# Side-chain replacements in a minibinder against a RiboL-PSP-HEPN domain-containing protein

The target was a RiboL-PSP-HEPN domain-containing protein from Flavobacteriales.

Target sequence: MPLTKIMEIKKEDFKNETIHLLNYYSKYYCGQYIACEELFENQKGHLALFNLLALFENIMKSTLNDFEDTFYNLNLRLKEKNLINELELKFLNDKKVGIRKIRNILAHANLSKYDLEIIGNEITFPFTENETCLILYKHISTIISGIILKILEPTMTMNYEINTNSQIKKLKFNFITRTPEELMKFKGIEINPEWEKLDEATKYRLVENSSDVNVLTEIFKGLKQ

Starting binder sequence: MTRQELIEVGRRDPGLHSRLARAYRWVKKEGISKKRRKLFRKRYEELLPEFLEKVREYIRENQ

Modelled complex:
């Protein structure tokens, strides 16, 4: 029995192997994958993550020969074809904490509503900050690369053991929402009498456009004392 | 530093200034757990030197 089939793929090897497989499968998708990695390396977290998730959906559509279906249904079909396991399906499709939730947050552009919390680390990361998507990309891109490998060449003699389950189990997200009023209170900004007449989108834009200069002034004055 | 100068420094790295301000607000916020306050204090202390370096760069460039 050959032991060479039990070769573990390192994190970097996942991405290198994914590039090689995608280049064989589609040079166009390979180019998009490399562009995602370049965006990440250049600290463009939102663009990197958004494009990675879009690319993954396109790879699913291509491999399933189905360009019309939803992200949710495409993942169900991968499971039905035994191309992914139940843990991977939950990671992709869970409406509260899965990739589907992240995809919806990024696509609907109400980013100031959402904070990311990594369970076990009580610091929260607002989706309006580029750092948030860099953190997500770092963890998610490894798992997505493993899934891409699993779905593109299931019939090839694979010399890799891809341990996406271990990586998924380590990754625990929570998404915290805050109202515009909660955000205004947090920033110490008084709500004027006309506030109730504003729609929700306008309220979030006012929060997003509010200045931090008063807080920064307070910080700087404290240092001089 | 004047308010206008702090605005100008902030424009050079808006993300850093936003993250620093947010950490400071969490440290000062009432009703949070001691664990959360300690974590945001640590984050504030990590961000502050980067902010101060941006201030020093601005001062050097405008003298």
């Amino acid at each position: 029995m050959p032991l060479t089939k039990i070769m573990e793929i390192k994190k970097e090897d996942f991405k290198n192997e994914t590039i090689h497989l995608l280049n064989y499968y589609s040079k166009y998708y390979c180019g998009q994958y490399i562009a995602c990695e370049e965006l990440f390396e250049n600290q463009k977290g939102h663009l990197a993550l958004f494009n990675l998730l879009a690319l993954f959906e396109n790879i699913m559509k291509s491999t399933l020969n189905d360009f019309e279906d939803t992200f949710y249904n495409l993942n169900l079909r991968l499971k039905e074809k035994n191309l992914i396991n139940e843990l991977e399906l939950k990671f992709l499709n869970d409406k509260k904490v899965g990739i589907r939730k992240i995809r919806n947050i990024l696509a609907h552009a109400n980013l100031s509503k959402y904070d990311l919390e990594i369970i076990g680390n009580e610091i929260t990361f607002p989706f309006t900050e580029n750092e948030t998507c860099l953190i997500l990309y770092k963890h998610i891109s490894t798992i997505i690369s493993g899934i891409i490998l699993k779905i593109l060449e299931p019939t090839m003699t694979m010399n890799y053991e891809i341990n996406t389950n271990s990586q998924i189990k380590k990754l625990k997200f929570n998404f915290i929402t805050r109202t515009p009023e909660e955000l205004m209170k947090f920033k110490g900004i008084e709500i004027n009498p006309e506030w109730e007449k504003l729609d929700e989108a306008t309220k979030y834009r006012l929060v997003e456009n509010s200045s931090d200069v008063n807080v920064l002034t307070e910080i700087f004055k404290g240092l001089k004392q | 530093m004047t308010r206008q100068e702090l605005i100008e420094v902030g424009r050079r790295d808006p993300g850093l200034h936003s993250r620093l301000a947010r950490a400071y607000r969490w440290v000062k916020k009432e009703g949070i757990s001691k664990k959360r306050r300690k974590l945001f204090r640590k984050r504030y202390e990590e961000l502050l030197p980067e902010f101060l370096e941006k201030v020093r760069e601005y001062i050097r460039e405008n003298q």

Every structure and outcome below reflects how a structure prediction model saw the interface, and none was measured in an experiment.

## Round 1: R19N/R22L

R19N/R22L was inferior by the score to the starting design, which remained the parent, meaning the best design so far. In the binder's second helix, R19 had formed a salt bridge with target E129, while R22 had paired with target D115, hydrogen-bonded to T124 and rested against P126 and F186. The variant could not be placed on the target with confidence. Removing two positive charges from an acidic patch was a plausible cause, although the two effects could not be separated.

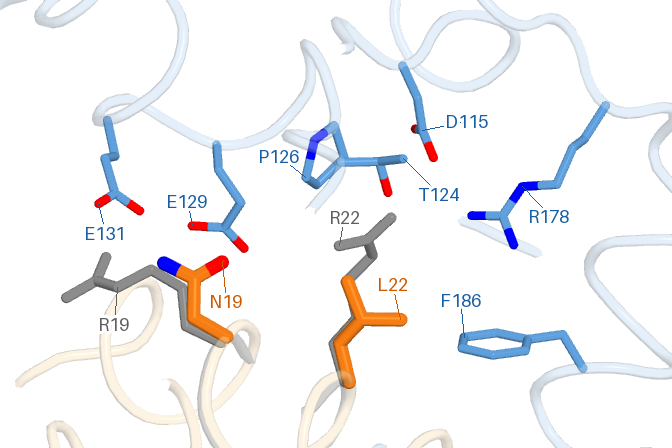
R19N/R22L laid onto the parent's pose, with old side chains in gray, new ones in orange and target residues, including D115, T124, E129 and F186, in blue. Dashes in these pictures mark polar contacts in a single prediction; the text counts only contacts that most of the models share.

## Round 2: L48Q

L48Q was predicted to be harmless but brought no advantage, and it was not kept. In the binder's third helix, L48 had touched target L223, whereas the glutamine lay against target F220. Elsewhere, binder H17 gained a hydrogen bond to the backbone of target D212. The contact between this leucine and L223 therefore seemed dispensable.

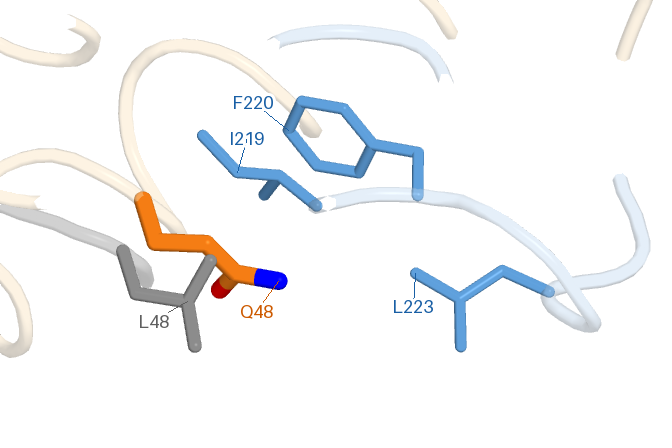
L48Q beside target I219, F220 and L223.

## Round 3: F40V

With F40V, the modelled interaction stayed about the same, and the parent was retained. Valine in the third helix still reached target I123, as phenylalanine had, although binder R22 lost its hydrogen bond to the backbone of target T124. A smaller hydrophobic side chain apparently sufficed here.

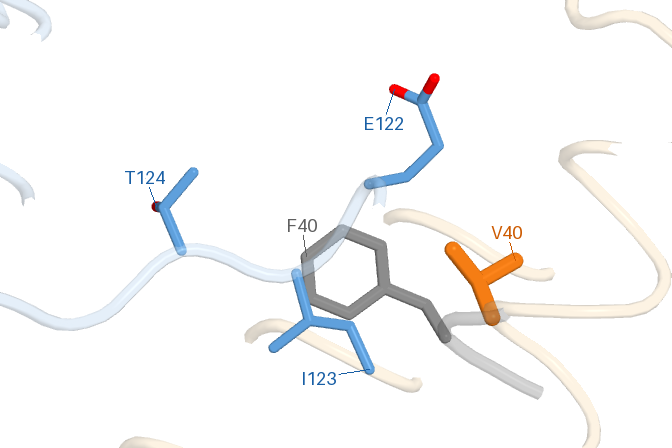
F40V with target E122, I123 and T124.

## Round 4: R19K/W26A

The modelled interaction got weaker with R19K/W26A, and the pair was dropped. Both positions lay in the second helix, where R19 had paired with target E129 and W26 had leaned on target F186. No reliable arrangement emerged for the variant. Lysine preserved the charge with a different reach and geometry, while alanine removed a large aromatic surface, so either could have been responsible.

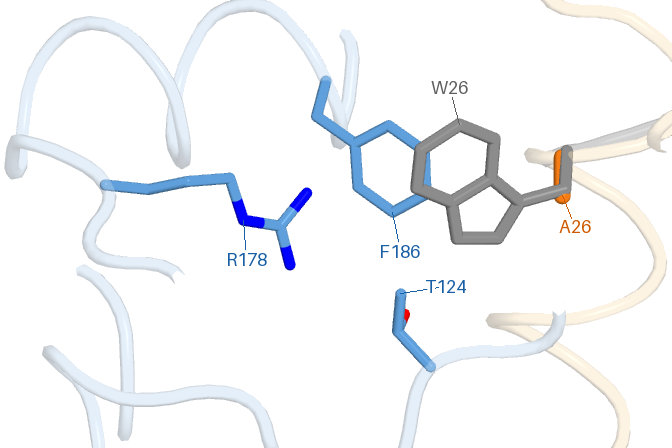
W26A laid onto the parent's pose, near target T124, R178 and F186.

## Round 5: G15R/L48M

G15R/L48M was predicted to be harmful and was set aside. Binder G15, in the second helix, had only grazed target E129, and binder L48 had met target L223. The variant's position on the target was uncertain. Since position 48 had tolerated glutamine, crowding by the new arginine was a reasonable suspicion, but neither replacement was tested alone.

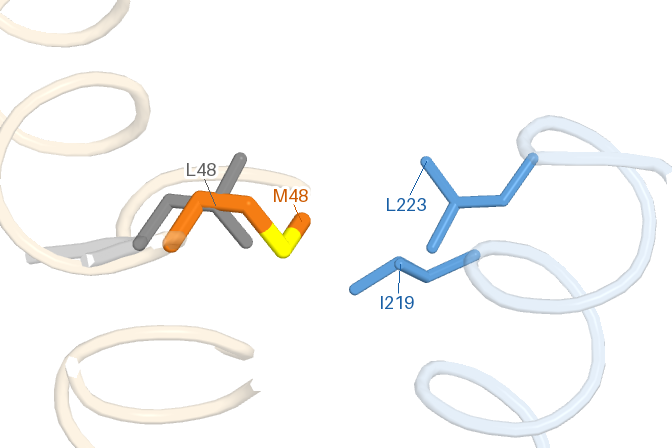
L48M next to target I219 and L223.

## Round 6: L20K/R25G

By the score, L20K/R25G was far inferior to the parent, which stayed in place. From the second helix, L20 had contacted target I219, and R25 had stretched along target F186, K187 and V215 while forming a salt bridge with D212. The prediction gave no dependable complex. Lysine put a charge at a hydrophobic contact, and glycine both removed a well-connected side chain and may have loosened the helix. Any of these changes could have contributed.

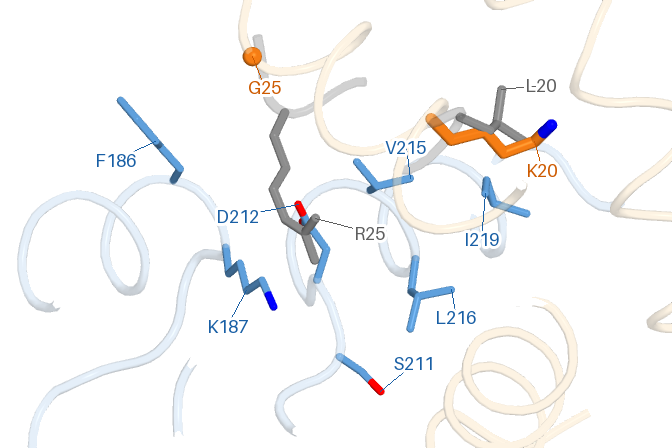
L20K/R25G among target residues including F186, K187, D212, V215 and I219.

## Round 7: L6Q

L6Q weakened the modelled interaction and was not carried forward. In the binder's first helix, L6 had sat against target T217, and with glutamine there the binder had no well-defined placement. The two side chains are similar in size, which suggested that the polar amide was the difficulty and that this position needed a hydrophobic group.

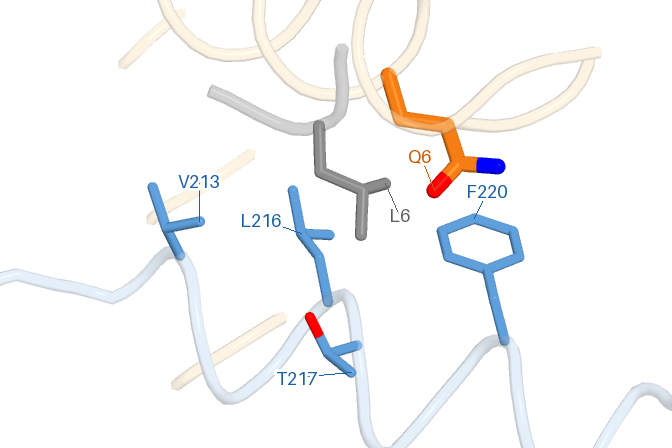
L6Q with target V213, L216, T217 and F220.

## Round 8: R43F

R43F was predicted to be very harmful, so the parent kept its arginine. That third-helix residue had lain against target I123 and formed a salt bridge with target E131. The variant yielded no trustworthy contacts to compare. Phenylalanine could in principle cover an isoleucine, but it offered no hydrogen-bond donor to a carboxylate, and leaving E131 without this partner may have been costly.

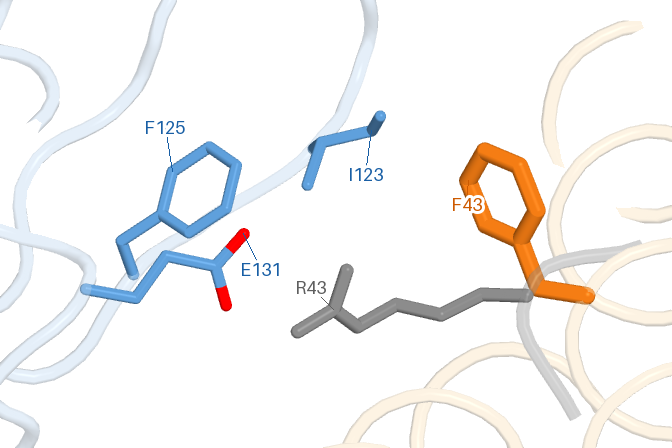
R43F near target I123, F125 and E131.

## Round 9: H17Y

With H17Y, the modelled interaction got much weaker, and the replacement was discarded. H17, in the second helix, had nestled against target L216, while the tyrosine variant could not be positioned reliably. That contact alone did not explain so large a loss. One possibility was that the site had too little room for the longer side chain.

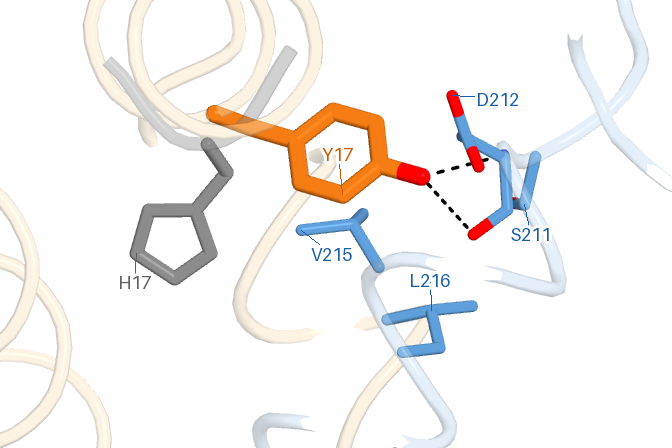
H17Y beside target S211, D212, V215 and L216.

## Round 10: R22Y

R22Y was superior by the score and became the new parent. Arginine had formed a salt bridge with target D115, but it had also held its positive charge close to target R178. Tyrosine hydrogen-bonded to target D115 and T124 and fitted against T124, P126 and F186. Elsewhere, binder R19 picked up a contact with target E131, and binder F40 one with target T124.

The likely advantage was that tyrosine served both the polar and the nonpolar parts of this site while removing the repulsion from R178.

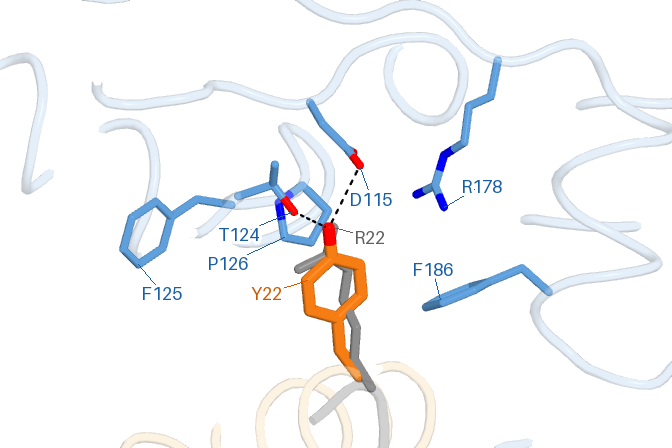
R22Y among target D115, T124, F125, P126, R178 and F186.

## Round 11: Y22I

Y22I made the modelled interaction much weaker than that of the new parent, and Y22 was retained. Isoleucine had no group to replace the tyrosine's hydrogen bonds to target D115 and T124, nor a ring to lay against P126 and F186, and no convincing complex was predicted. Hydrophobicity alone appeared insufficient. Arginine and tyrosine both offered length and a polar tip, which isoleucine lacked, as did the leucine in R19N/R22L.

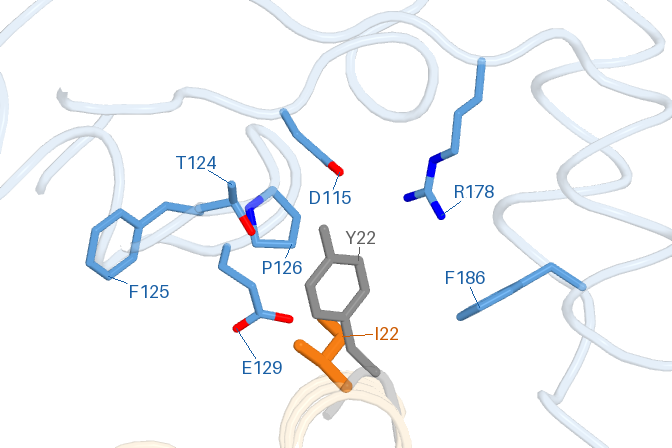
Y22I with target residues including D115, T124, P126 and F186.

## Round 12: L39R/R43Y

L39R/R43Y was about level with the parent by the score and was not adopted. In the third helix, L39 had touched target N121 and E122, and the arginine instead met E122 and I123. Binder Y43 replaced the salt bridge to target E131 with a hydrogen bond and lay against I123, F125 and E131. Nearby, target E122 gained a salt bridge with binder R36 but lost hydrogen bonds to binder S33 and R36.

The contrast with R43F suggested that a donor for E131 mattered more than a positive charge. However, the parent differed, and L39R might have offset a loss.

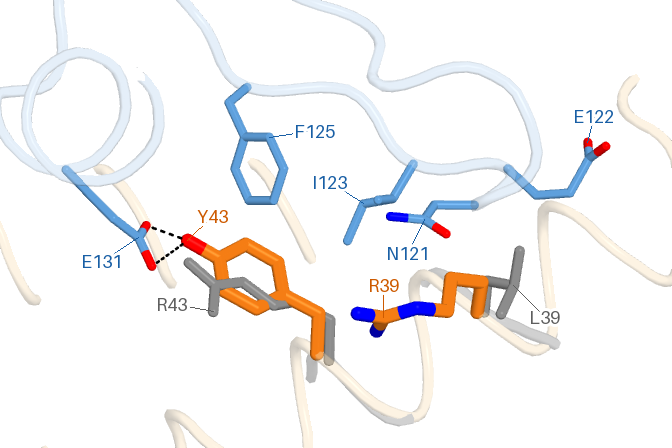
L39R/R43Y along target N121, E122, I123, F125 and E131.

## Round 13: R3L/L6M

The modelled interaction got much stronger with R3L/L6M, and both replacements joined R22Y in the parent. In the first helix, R3 had touched target V213 and hydrogen-bonded to N214, whereas leucine settled against target L216, T217 and F220. Binder L6 had contacted target T217 and F220 in the outgoing parent, and methionine reached I219 and F220.

Binder H17 also gained a hydrogen bond to the backbone of target D212, and binder R25 gained one to target N214. The hydrogen bond from binder Y24 to target E218 disappeared, as did the contacts of binder M1 with target F220 and binder L48 with target L223. Better coverage of the hydrophobic face of this target helix probably outweighed those losses, but the credit belonged to the pair, since neither was tried alone.

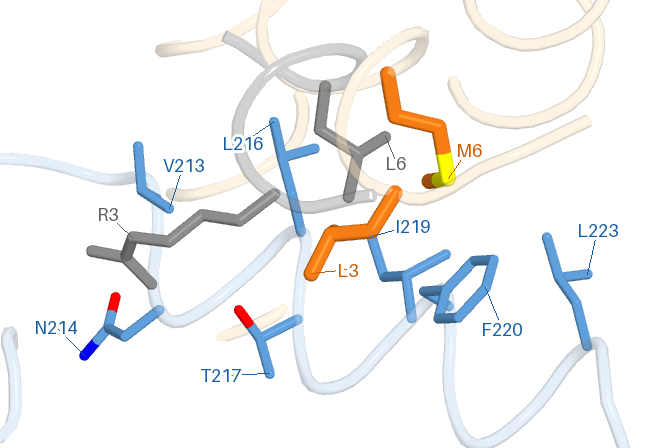
R3L/L6M against target residues including V213, N214, L216, T217, I219 and F220.

## Round 14: F40N

F40N was predicted to be harmful and was rejected. Binder F40 had covered target I123 and T124, while asparagine made only glancing contact with E122 and I123. Valine had held on to I123 without penalty in an earlier parent, so the position seemed to need nonpolar contact more than an aromatic ring.

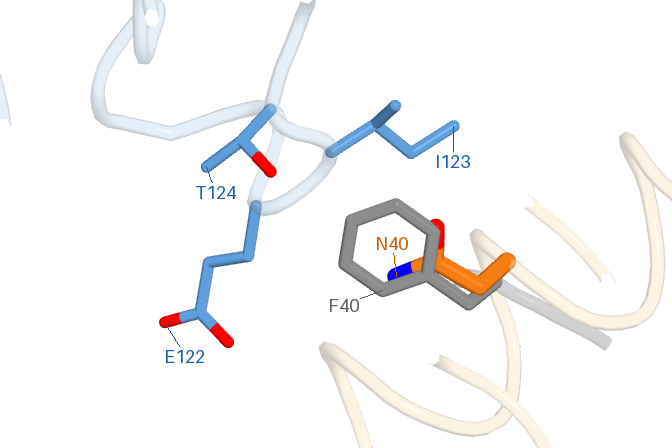
F40N near target E122, I123 and T124.

## Round 15: Y44I

Y44I came out inferior by the score, leaving the parent unchanged. From the third helix, Y44 had reached target I219, but isoleucine kept no consistent contact with the target. The first helix's contacts also changed, with binder M6 gaining target L223 and binder L3 losing target T217. Isoleucine was probably too short to span the gap to I219.

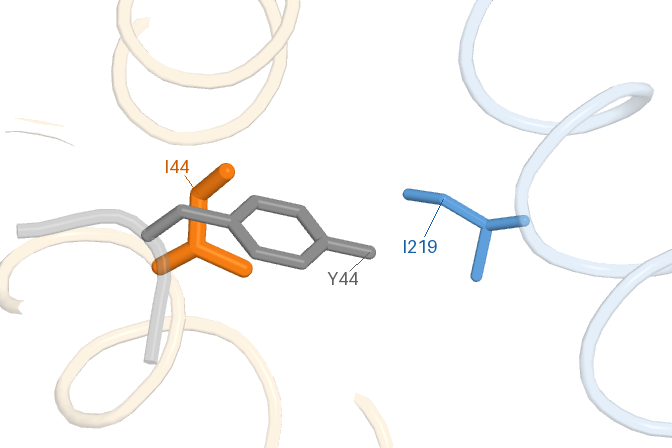
Y44I with target I219.

## Round 16: I7E/L39H

I7E/L39H was predicted to be very harmful, and neither replacement was kept. In the first helix, I7 had rested on target V213, whereas glutamate scarcely reached V213 or L216. Histidine at binder position 39 met target I123 in place of N121 and E122. Binder R25 also lost its links to target D212 and N214, turning to E218 and the backbone of K187.

A carboxylate beside a hydrophobic patch was a plausible cause, although the histidine and the rearrangement around R25 could also have contributed.

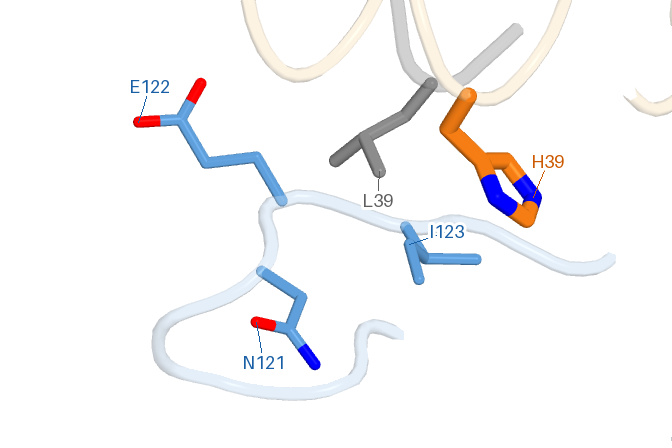
L39H beside target N121, E122 and I123.

## Final design: R3L/L6M/R22Y

The best design in the series carried R3L/L6M/R22Y. It was far superior to the start by the score, and its interface was predicted with confidence.

Final binder sequence: MTLQEMIEVGRRDPGLHSRLAYAYRWVKKEGISKKRRKLFRKRYEELLPEFLEKVREYIRENQ

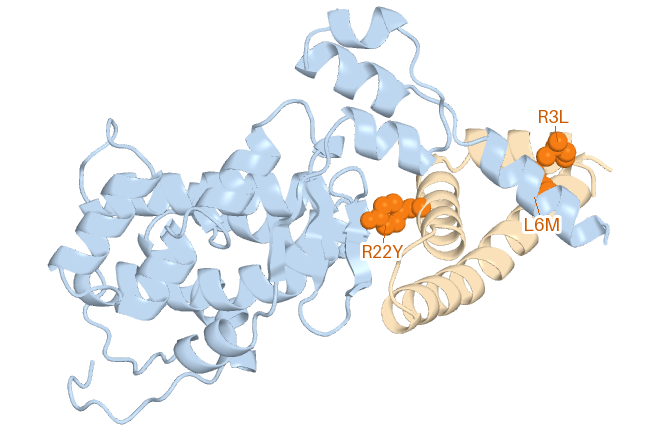
The whole final complex, with the target in pale blue, the binder in pale orange and the R3L/L6M/R22Y side chains as orange spheres.

## What the predictions favored against this target

Along the target helix from V213 to L223, the predictions favored broad hydrophobic coverage. Binder L3 and M6 supplied it together with I7, L20, Y24, F51 and L52. Binder position 44 appeared to need the reach of tyrosine, and position 17 did much better with histidine than with tyrosine, while position 48 tolerated glutamine.

Where acidic target residues bordered nonpolar surface, long side chains with polar tips were preferred. Tyrosine was the best residue tried at binder position 22, linking target D115 and T124 with P126 and F186 without placing a charge near R178. Binder position 43 seemed to need a donor for target E131, from arginine or, alongside L39R, tyrosine. Binder position 40 suited phenylalanine or valine against target I123. Binder R19, R25 and W26 were retained near target E129, D212 and F186, respectively, though the evidence for them, as for I7 and L20, came only from paired replacements.

The predictions argued against polar amides at binder positions 6 and 40, purely hydrophobic side chains at 22 and 43, a larger ring at 17 and a shorter side chain at 44. With less certainty, they also disfavored charged residues at 7, 15 and 20 and removal of the large side chains at 25 and 26.